# Fitting a minibinder to a Micrococcaceae restriction endonuclease

A tryptophan on a helix is the landmark of this site on a restriction endonuclease from Micrococcaceae. Tyrosines and a valine lie along the same helix, with loops and strands nearby. The binder is a helical protein of 94 residues.

Target sequence: MRSCTHREAEYVAAQWMRYLGATSCRVTQASRDGGMDIVSDTHVAEVKHHQSPVGVSFVRQIYGTATSTSKMAVFFSLSEYTKEAKEFANANNIALFRYDPLKATLAPKSQSALEASQHGLNGGTKFNGANT

Starting binder: MLSDEEVRELYDEIKRETGVDISFDAFRRLAREQFERMRARRAAGGANFRPPSFSEVFRAVRRAFRRSGIELSELSIQIFAFGLAMLFRRALQQ

The two are predicted to dock like this:
Amino acid sequence: MRSCTHREAEYVAAQWMRYLGATSCRVTQASRDGGMDIVSDTHVAEVKHHQSPVGVSFVRQIYGTATSTSKMAVFFSLSEYTKEAKEFANANNIALFRYDPLKATLAPKSQSALEASQHGLNGGTKFNGANT
Amino acid sequence: MLSDEEVRELYDEIKRETGVDISFDAFRRLAREQFERMRARRAAGGANFRPPSFSEVFRAVRRAFRRSGIELSELSIQIFAFGLAMLFRRALQQ
Repeated sequence: MRSCTHREAEYVAAQWMRYLGATSCRVTQASRDGGMDIVSDTHVAEVKHHQSPVGVSFVRQIYGTATSTSKMAVFFSLSEYTKEAKEFANANNIALFRYDPLKATLAPKSQSALEASQHGLNGGTKFNGANT
Repeated sequence: MLSDEEVRELYDEIKRETGVDISFDAFRRLAREQFERMRARRAAGGANFRPPSFSEVFRAVRRAFRRSGIELSELSIQIFAFGLAMLFRRALQQ
């Protein structure tokens, strides 16, 4: 059984973002450049391909990056999110997802992620999931 | 329904991203087979039709390549499945 590398996880997450309606998604060459792995027209995302649960500090980091670039934040994780991470994400409209690279599934872990799964990442704009 | 242009674009993406060694003709045949299987399920399901989840598309694609003796990376299979799923979603809106 083949596992995926961190870089492959970033590419797959970008495909999920495109599938959910984000436009002009690209994986950055510089994941070391500011804590964002994926950039699109409206959203930025981080990918954590680790077994350790994602704590609130990681979610705050991508939120800061998203805010400073006038974009919305998305997070993709191999593992679960802490309660505090989910609470922060729900308070700030951050989409948290958990992926399974073996099953090729994506599970929403915050309210914004649930909404994105139903209506796309740009729900409530002209890029509404009901039209896709 | 898959046009040669749509198939070529997906093929080029997979070759570019993974460097996989598969002929375009073999790739095209499998892509069209999987797309037509999804269309056939839509036709058979009528009002009860539920589009397949991405995970279902991924597993069907992986199975098709394995039965054909074509060894592809997980990344290649996922790119293929995303492309097919998105093309099929677009076709459902016809």

Every structure here, and every gain, loss or tie, is computed rather than measured. Each mutant is built on, and compared with, the best design so far, called the working design. Edited residues always belong to the binder.

## E17->L and F54->L

What is the predicted effect of E17->L with F54->L on complex formation?

It is strongly disfavoured. In the starting design, E17 on helix 1 rests against the target's Y11, and F54 on helix 3 against its W16 and A104. The mutant has no reliable docked structure, so neither edit can be singled out.

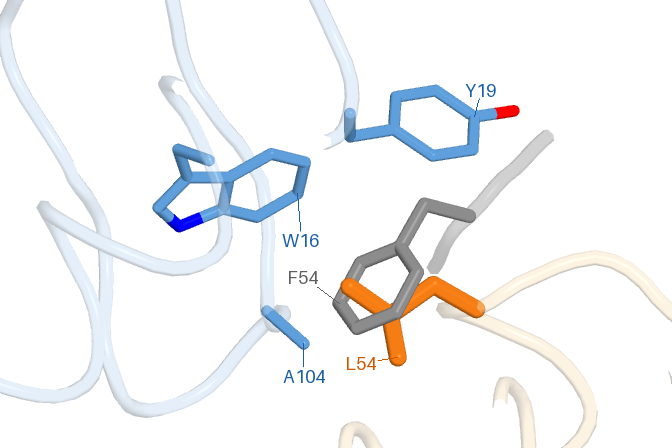
F54->L near target W16, Y19 and A104, with the old side chain gray, the new one orange and target residues blue. Each close-up shows one of several predicted models, with close polar atoms joined by dashes; only those that persist from model to model count as bonds in the text.

## S76->D and F82->M

Is predicted binding enhanced by S76->D with F82->M?

No, it is greatly diminished, and no convincing complex emerges. On helix 4, S76 has no lasting target contact, while F82 lies against target Q15, W16 and Y19. Flexible methionine may fill that spot poorly, but the added charge could also be responsible.

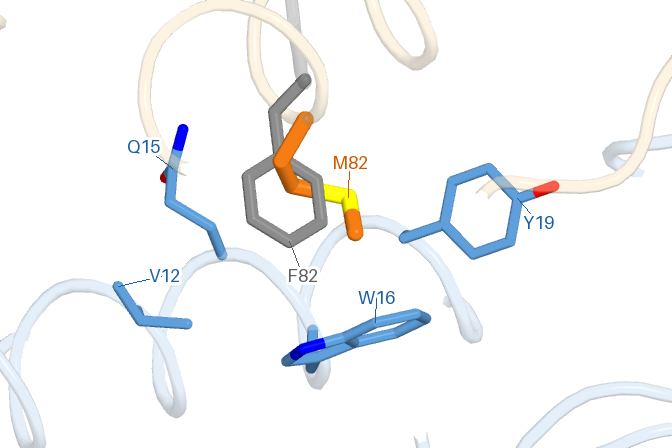
F82->M beside target V12, Q15, W16 and Y19.

## E74->S and L75->A

Does E74->S with L75->A enhance modelled binding?

Yes, it does. E74, on helix 4, only grazes target P101. S74 sits against target M1 and hydrogen-bonds to the backbones of R2 and P101, while A75 keeps the leucine's contact with target E8. Smaller side chains may let the helix settle closer, though their contributions cannot be separated. Elsewhere, binder E17 gains a salt bridge to target R18, and binder E13 and I79 lose touch with Y11. Both edits enter the working design.

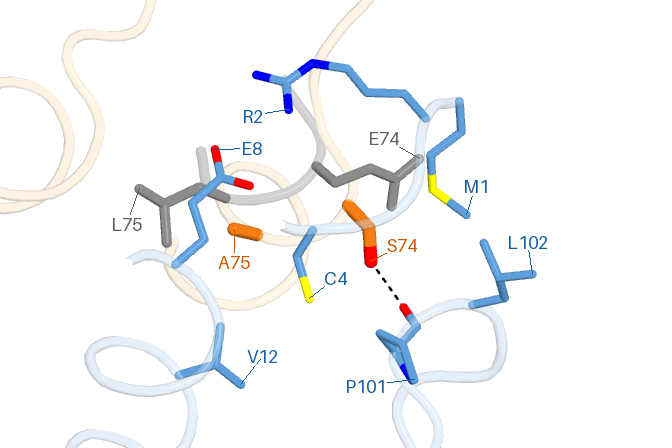
E74->S and L75->A with target M1, R2, E8 and P101.

## R59->E and Q78->L

Does R59->E with Q78->L impair predicted binding?

Yes, severely. Position 59, on helix 3, makes no steady contact before or after. Q78, on helix 4, touches target V12 and A104 and hydrogen-bonds to the backbone of P101. Leucine touches the same residues but cannot supply that side-chain bond. This may explain the drop, although the charge reversal at 59 could contribute.

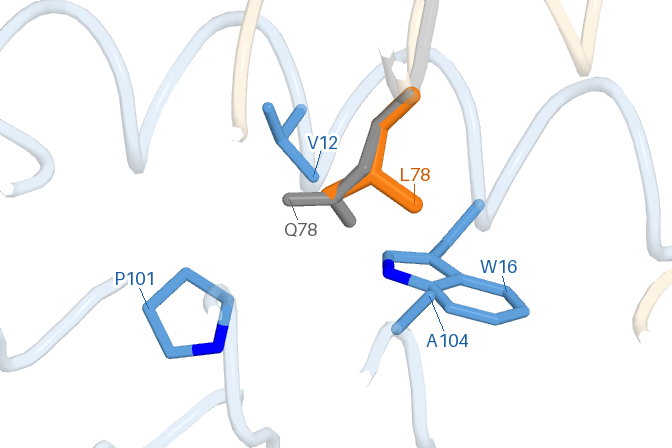
Q78->L among target V12, W16, P101 and A104.

## F54->Y and Q78->M

How is complex formation expected to respond to F54->Y with Q78->M?

It is heavily disfavoured, with no dependable placement of the binder. F54 now lies against target W16 and Y19, where an added hydroxyl may be hard to accommodate. Methionine at 78 removes the amide suited to bonding with target P101. Either could matter.

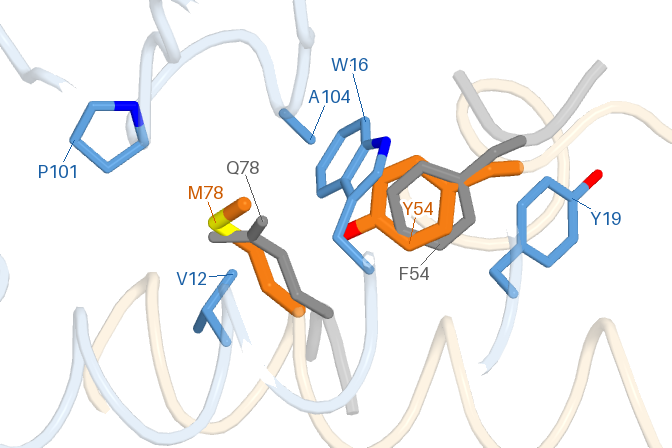
Q78->M and F54->Y with target V12, W16, Y19, P101 and A104.

## E71->L and F82->Y

Is binding predicted to be enhanced by E71->L with F82->Y?

No, it falls sharply, and the docking is too uncertain to interpret. Loop residue E71 has no stable target contact, whereas F82 meets target Q15, W16 and Y19. Crowding by the new hydroxyl is plausible but unproven.

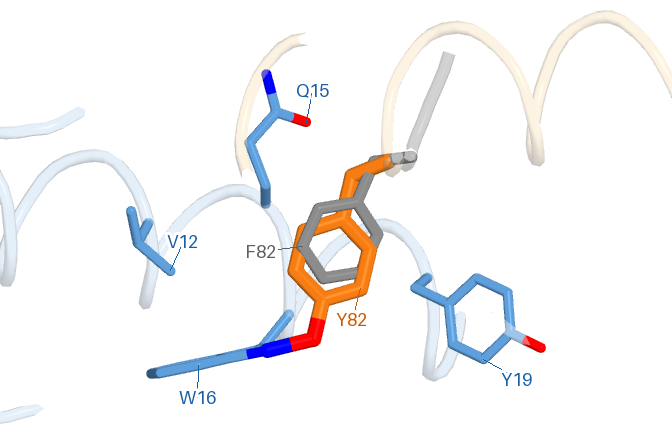
F82->Y next to target V12, Q15, W16 and Y19.

## S55->A

Does S55->A enhance computed binding?

No, it is about the same. S55, on helix 3, only brushes target A104 and T105, and alanine makes no steady contact. The bridge from binder E17 to target R18 also disappears, suggesting that it contributes little. The working design keeps serine.

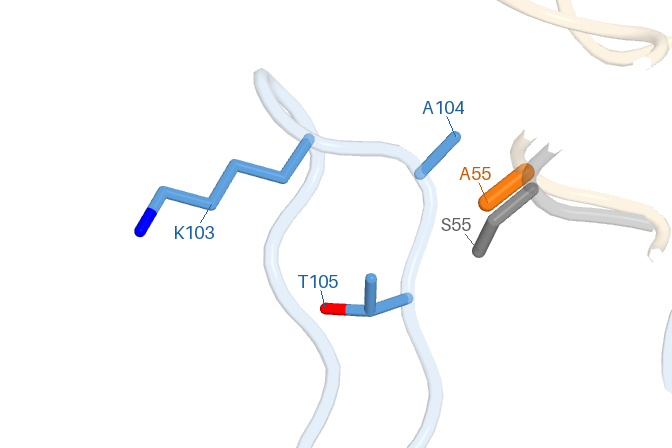
S55->A near target K103, A104 and T105.

## F54->I

Does F54->I impair modelled binding?

No, it improves it. Isoleucine keeps the phenylalanine's contacts with target W16 and Y19. Binder S55 gains a hydrogen bond to the backbone of target K103, binder F58 reaches L102, and binder L72 pairs its backbone with R2, while the E17 salt bridge is lost. The compact, branched side chain may seat helix 3 better. This single edit is carried forward.

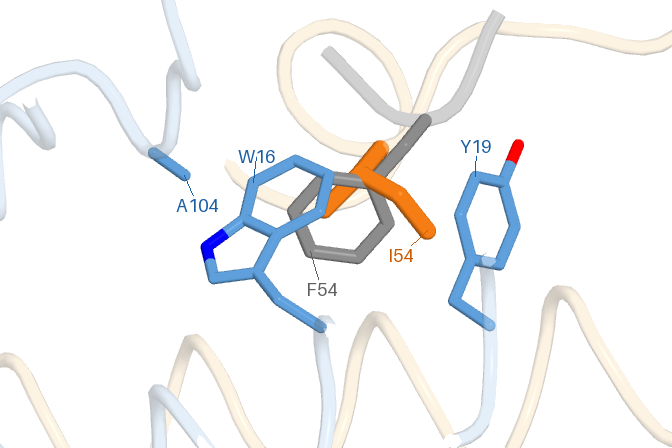
F54->I with target W16, Y19 and A104.

## S73->N and F82->A

What outcome is predicted for S73->N with F82->A?

Complex formation is strongly disfavoured. Loop residue S73 lies against target R2, whereas N73 merely skims E8, and the backbone bond from binder L72 to R2 goes. A82 retains target Q15 but loses W16 and Y19, probably leaving their rings poorly covered. New contacts from binder I79 do not make up for the two edits.

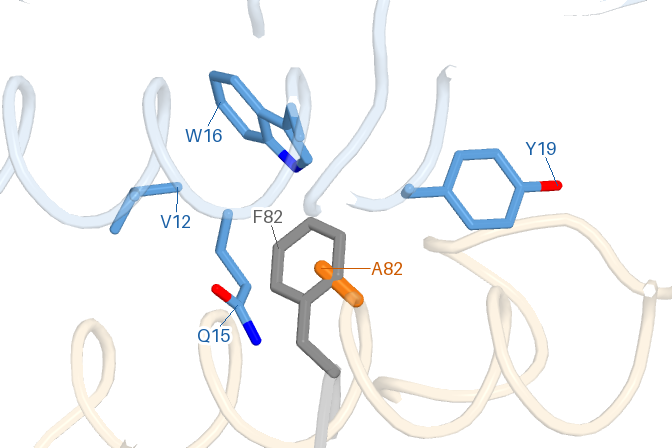
F82->A facing target V12, Q15, W16 and Y19.

## E17->R and I54->E

Is modelled binding enhanced by E17->R with I54->E?

No, it is much diminished, and no credible complex results. Glutamate puts a charge where I54 meets the target's aromatic W16 and Y19, which is probably costly. Arginine replaces E17 beside target Y11 and might be repelled by R18. Neither effect is isolated.

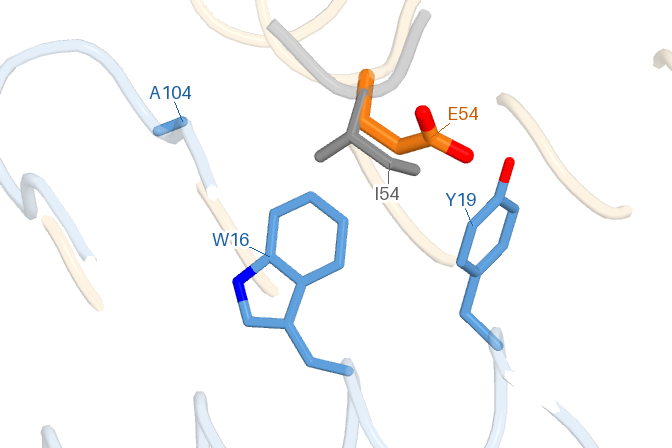
I54->E near target W16, Y19 and A104.

## I54->L and S74->F

Does I54->L with S74->F enhance predicted binding?

No, it reduces it greatly, leaving the binder's position unresolved. A rigid ring may not fit where S74 nestles against target M1, R2 and P101. Leucine at 54, facing target W16 and Y19, also appears in an earlier poor mutant, but again has a companion edit.

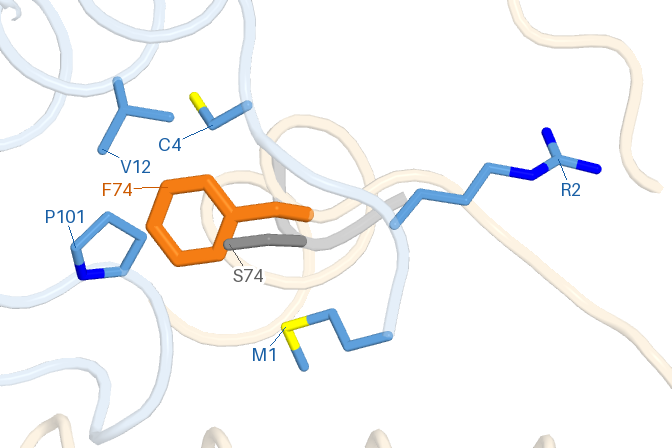
S74->F among target M1, R2, C4, V12 and P101.

## E71->P and F82->L

Does E71->P with F82->L impair computed binding?

No, it is left essentially intact. Proline gives up the glutamate's faint contact with target M1 and R2, while L82 still covers Q15, W16 and Y19. Binder E13 and E17 gain salt bridges to target R18, but E13 loses its bond to Q15, and binder F58 and R62 let go of L102. Neither edit is kept.

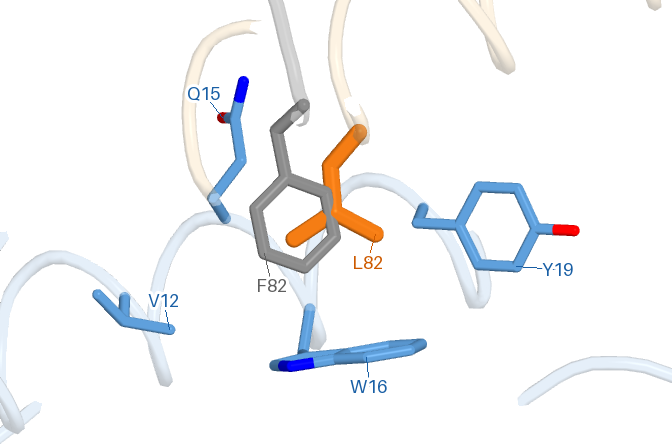
F82->L beside target V12, Q15, W16 and Y19.

## F82->L

What is the predicted effect of F82->L alone?

Complex formation is about unaffected. Leucine again meets target Q15, W16 and Y19, so a sizeable nonpolar side chain seems to serve without being aromatic. The salt bridges to target R18 appear again, while binder F58 loses L102 and K103. The working design stays as it is.

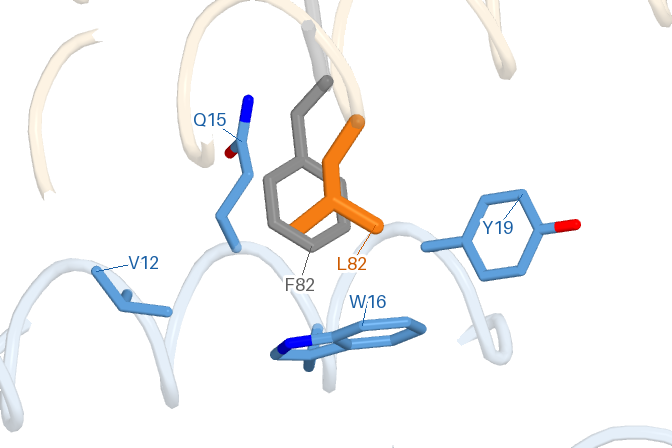
F82->L on its own, with target V12, Q15, W16 and Y19.

## L72->F and I77->L

Is predicted binding enhanced by L72->F with I77->L?

No, it is essentially unaltered. Loop position 72 bonds to target R2 through its backbone, which phenylalanine can do equally well. On helix 4, L77 touches target M1 as isoleucine does, though binder R62 loses that contact. These edits are set aside.

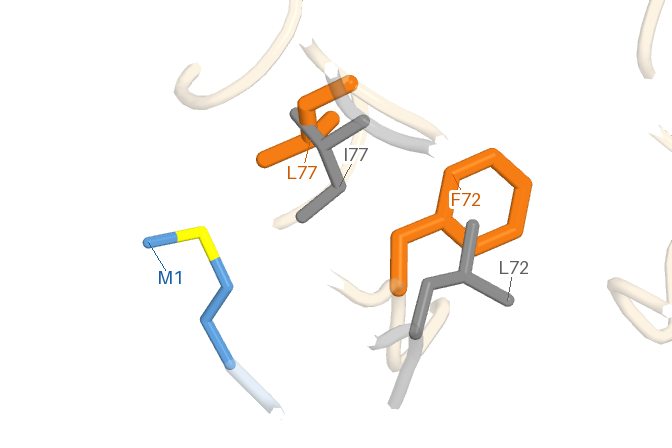
L72->F and I77->L with target M1.

## S74->R and A75->Y

Does S74->R with A75->Y enhance modelled binding?

No, it hardly changes. R74 lies against target M1 and L102 but lacks the serine's bonds to R2 and P101. Y75 extends the alanine's contact with target E8 to Y11 and V12. Added packing may offset the lost bonds, so small residues are not the only option here. The working design retains S74 and A75.

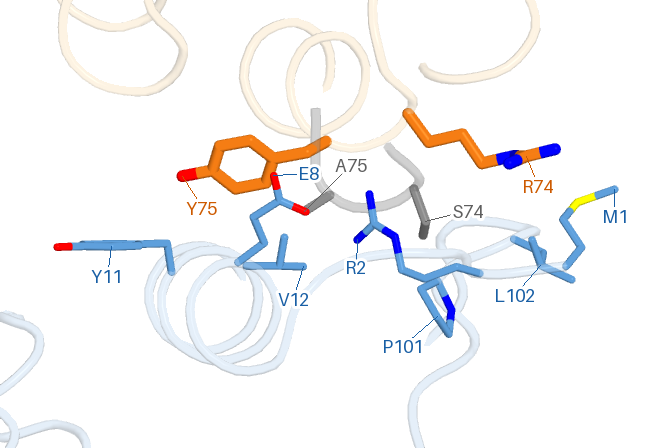
S74->R and A75->Y with target M1, R2, E8, Y11, V12, P101 and L102.

## E17->A and F82->L

Does E17->A with F82->L impair predicted binding?

No, it improves it. A17 still touches target Y11, and L82 still covers Q15, W16 and Y19. Binder E13 trades its bond to target Q15 for a salt bridge to R18, and binder I79 gains Y11. Since F82->L alone is neutral, the gain points to E17->A, at least alongside L82. A small, uncharged side chain may suit the tyrosine ring better. Both edits are kept.

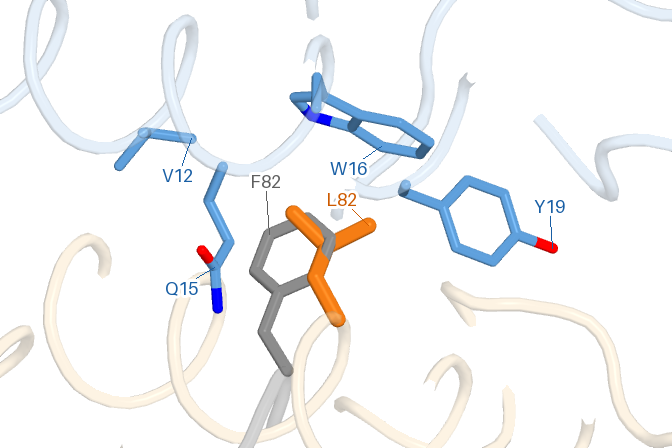
F82->L against target V12, Q15, W16 and Y19.

## What this target wants

The best design combines E17->A, F54->I, E74->S, L75->A and F82->L. It is predicted to bind far better than the start, with a confidently modelled interface.

Final binder: MLSDEEVRELYDEIKRATGVDISFDAFRRLAREQFERMRARRAAGGANFRPPSISEVFRAVRRAFRRSGIELSSASIQIFALGLAMLFRRALQQ

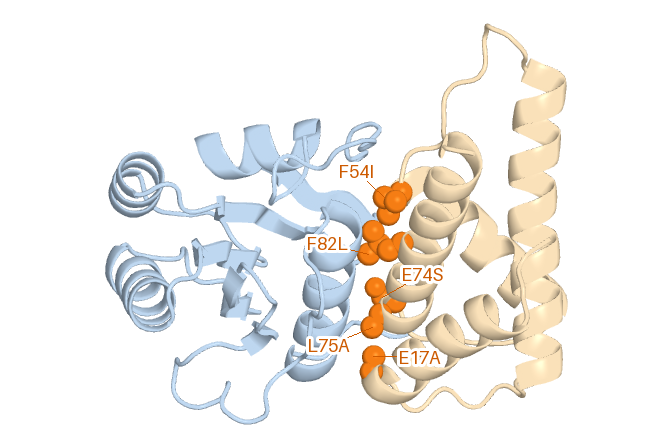
The whole final complex, with the target pale blue, the binder pale orange and side chains that differ from the start as orange spheres.

The predictions favour nonpolar cover for target W16 and Y19: isoleucine at binder position 54, and leucine or phenylalanine at 82. Binder I79 and M86 extend this packing along the target helix, where alanine at 17 suits Y11. At the edges, binder E13 pairs with target R18, and binder R89 bonds to the backbone of Y19.

Near the target's M1, R2 and P101, the predictions favour serine at 74 with alanine at 75, although arginine with tyrosine does about as well. They also favour keeping Q78, whose amide may help by offering a hydrogen bond.

The edits to treat warily are leucine, tyrosine or glutamate at 54; methionine, tyrosine or alanine at 82; leucine or methionine at 78; phenylalanine at 74; and leucine or arginine at 17. Each appears only in poorly performing pairs, so its individual predicted cost remains uncertain.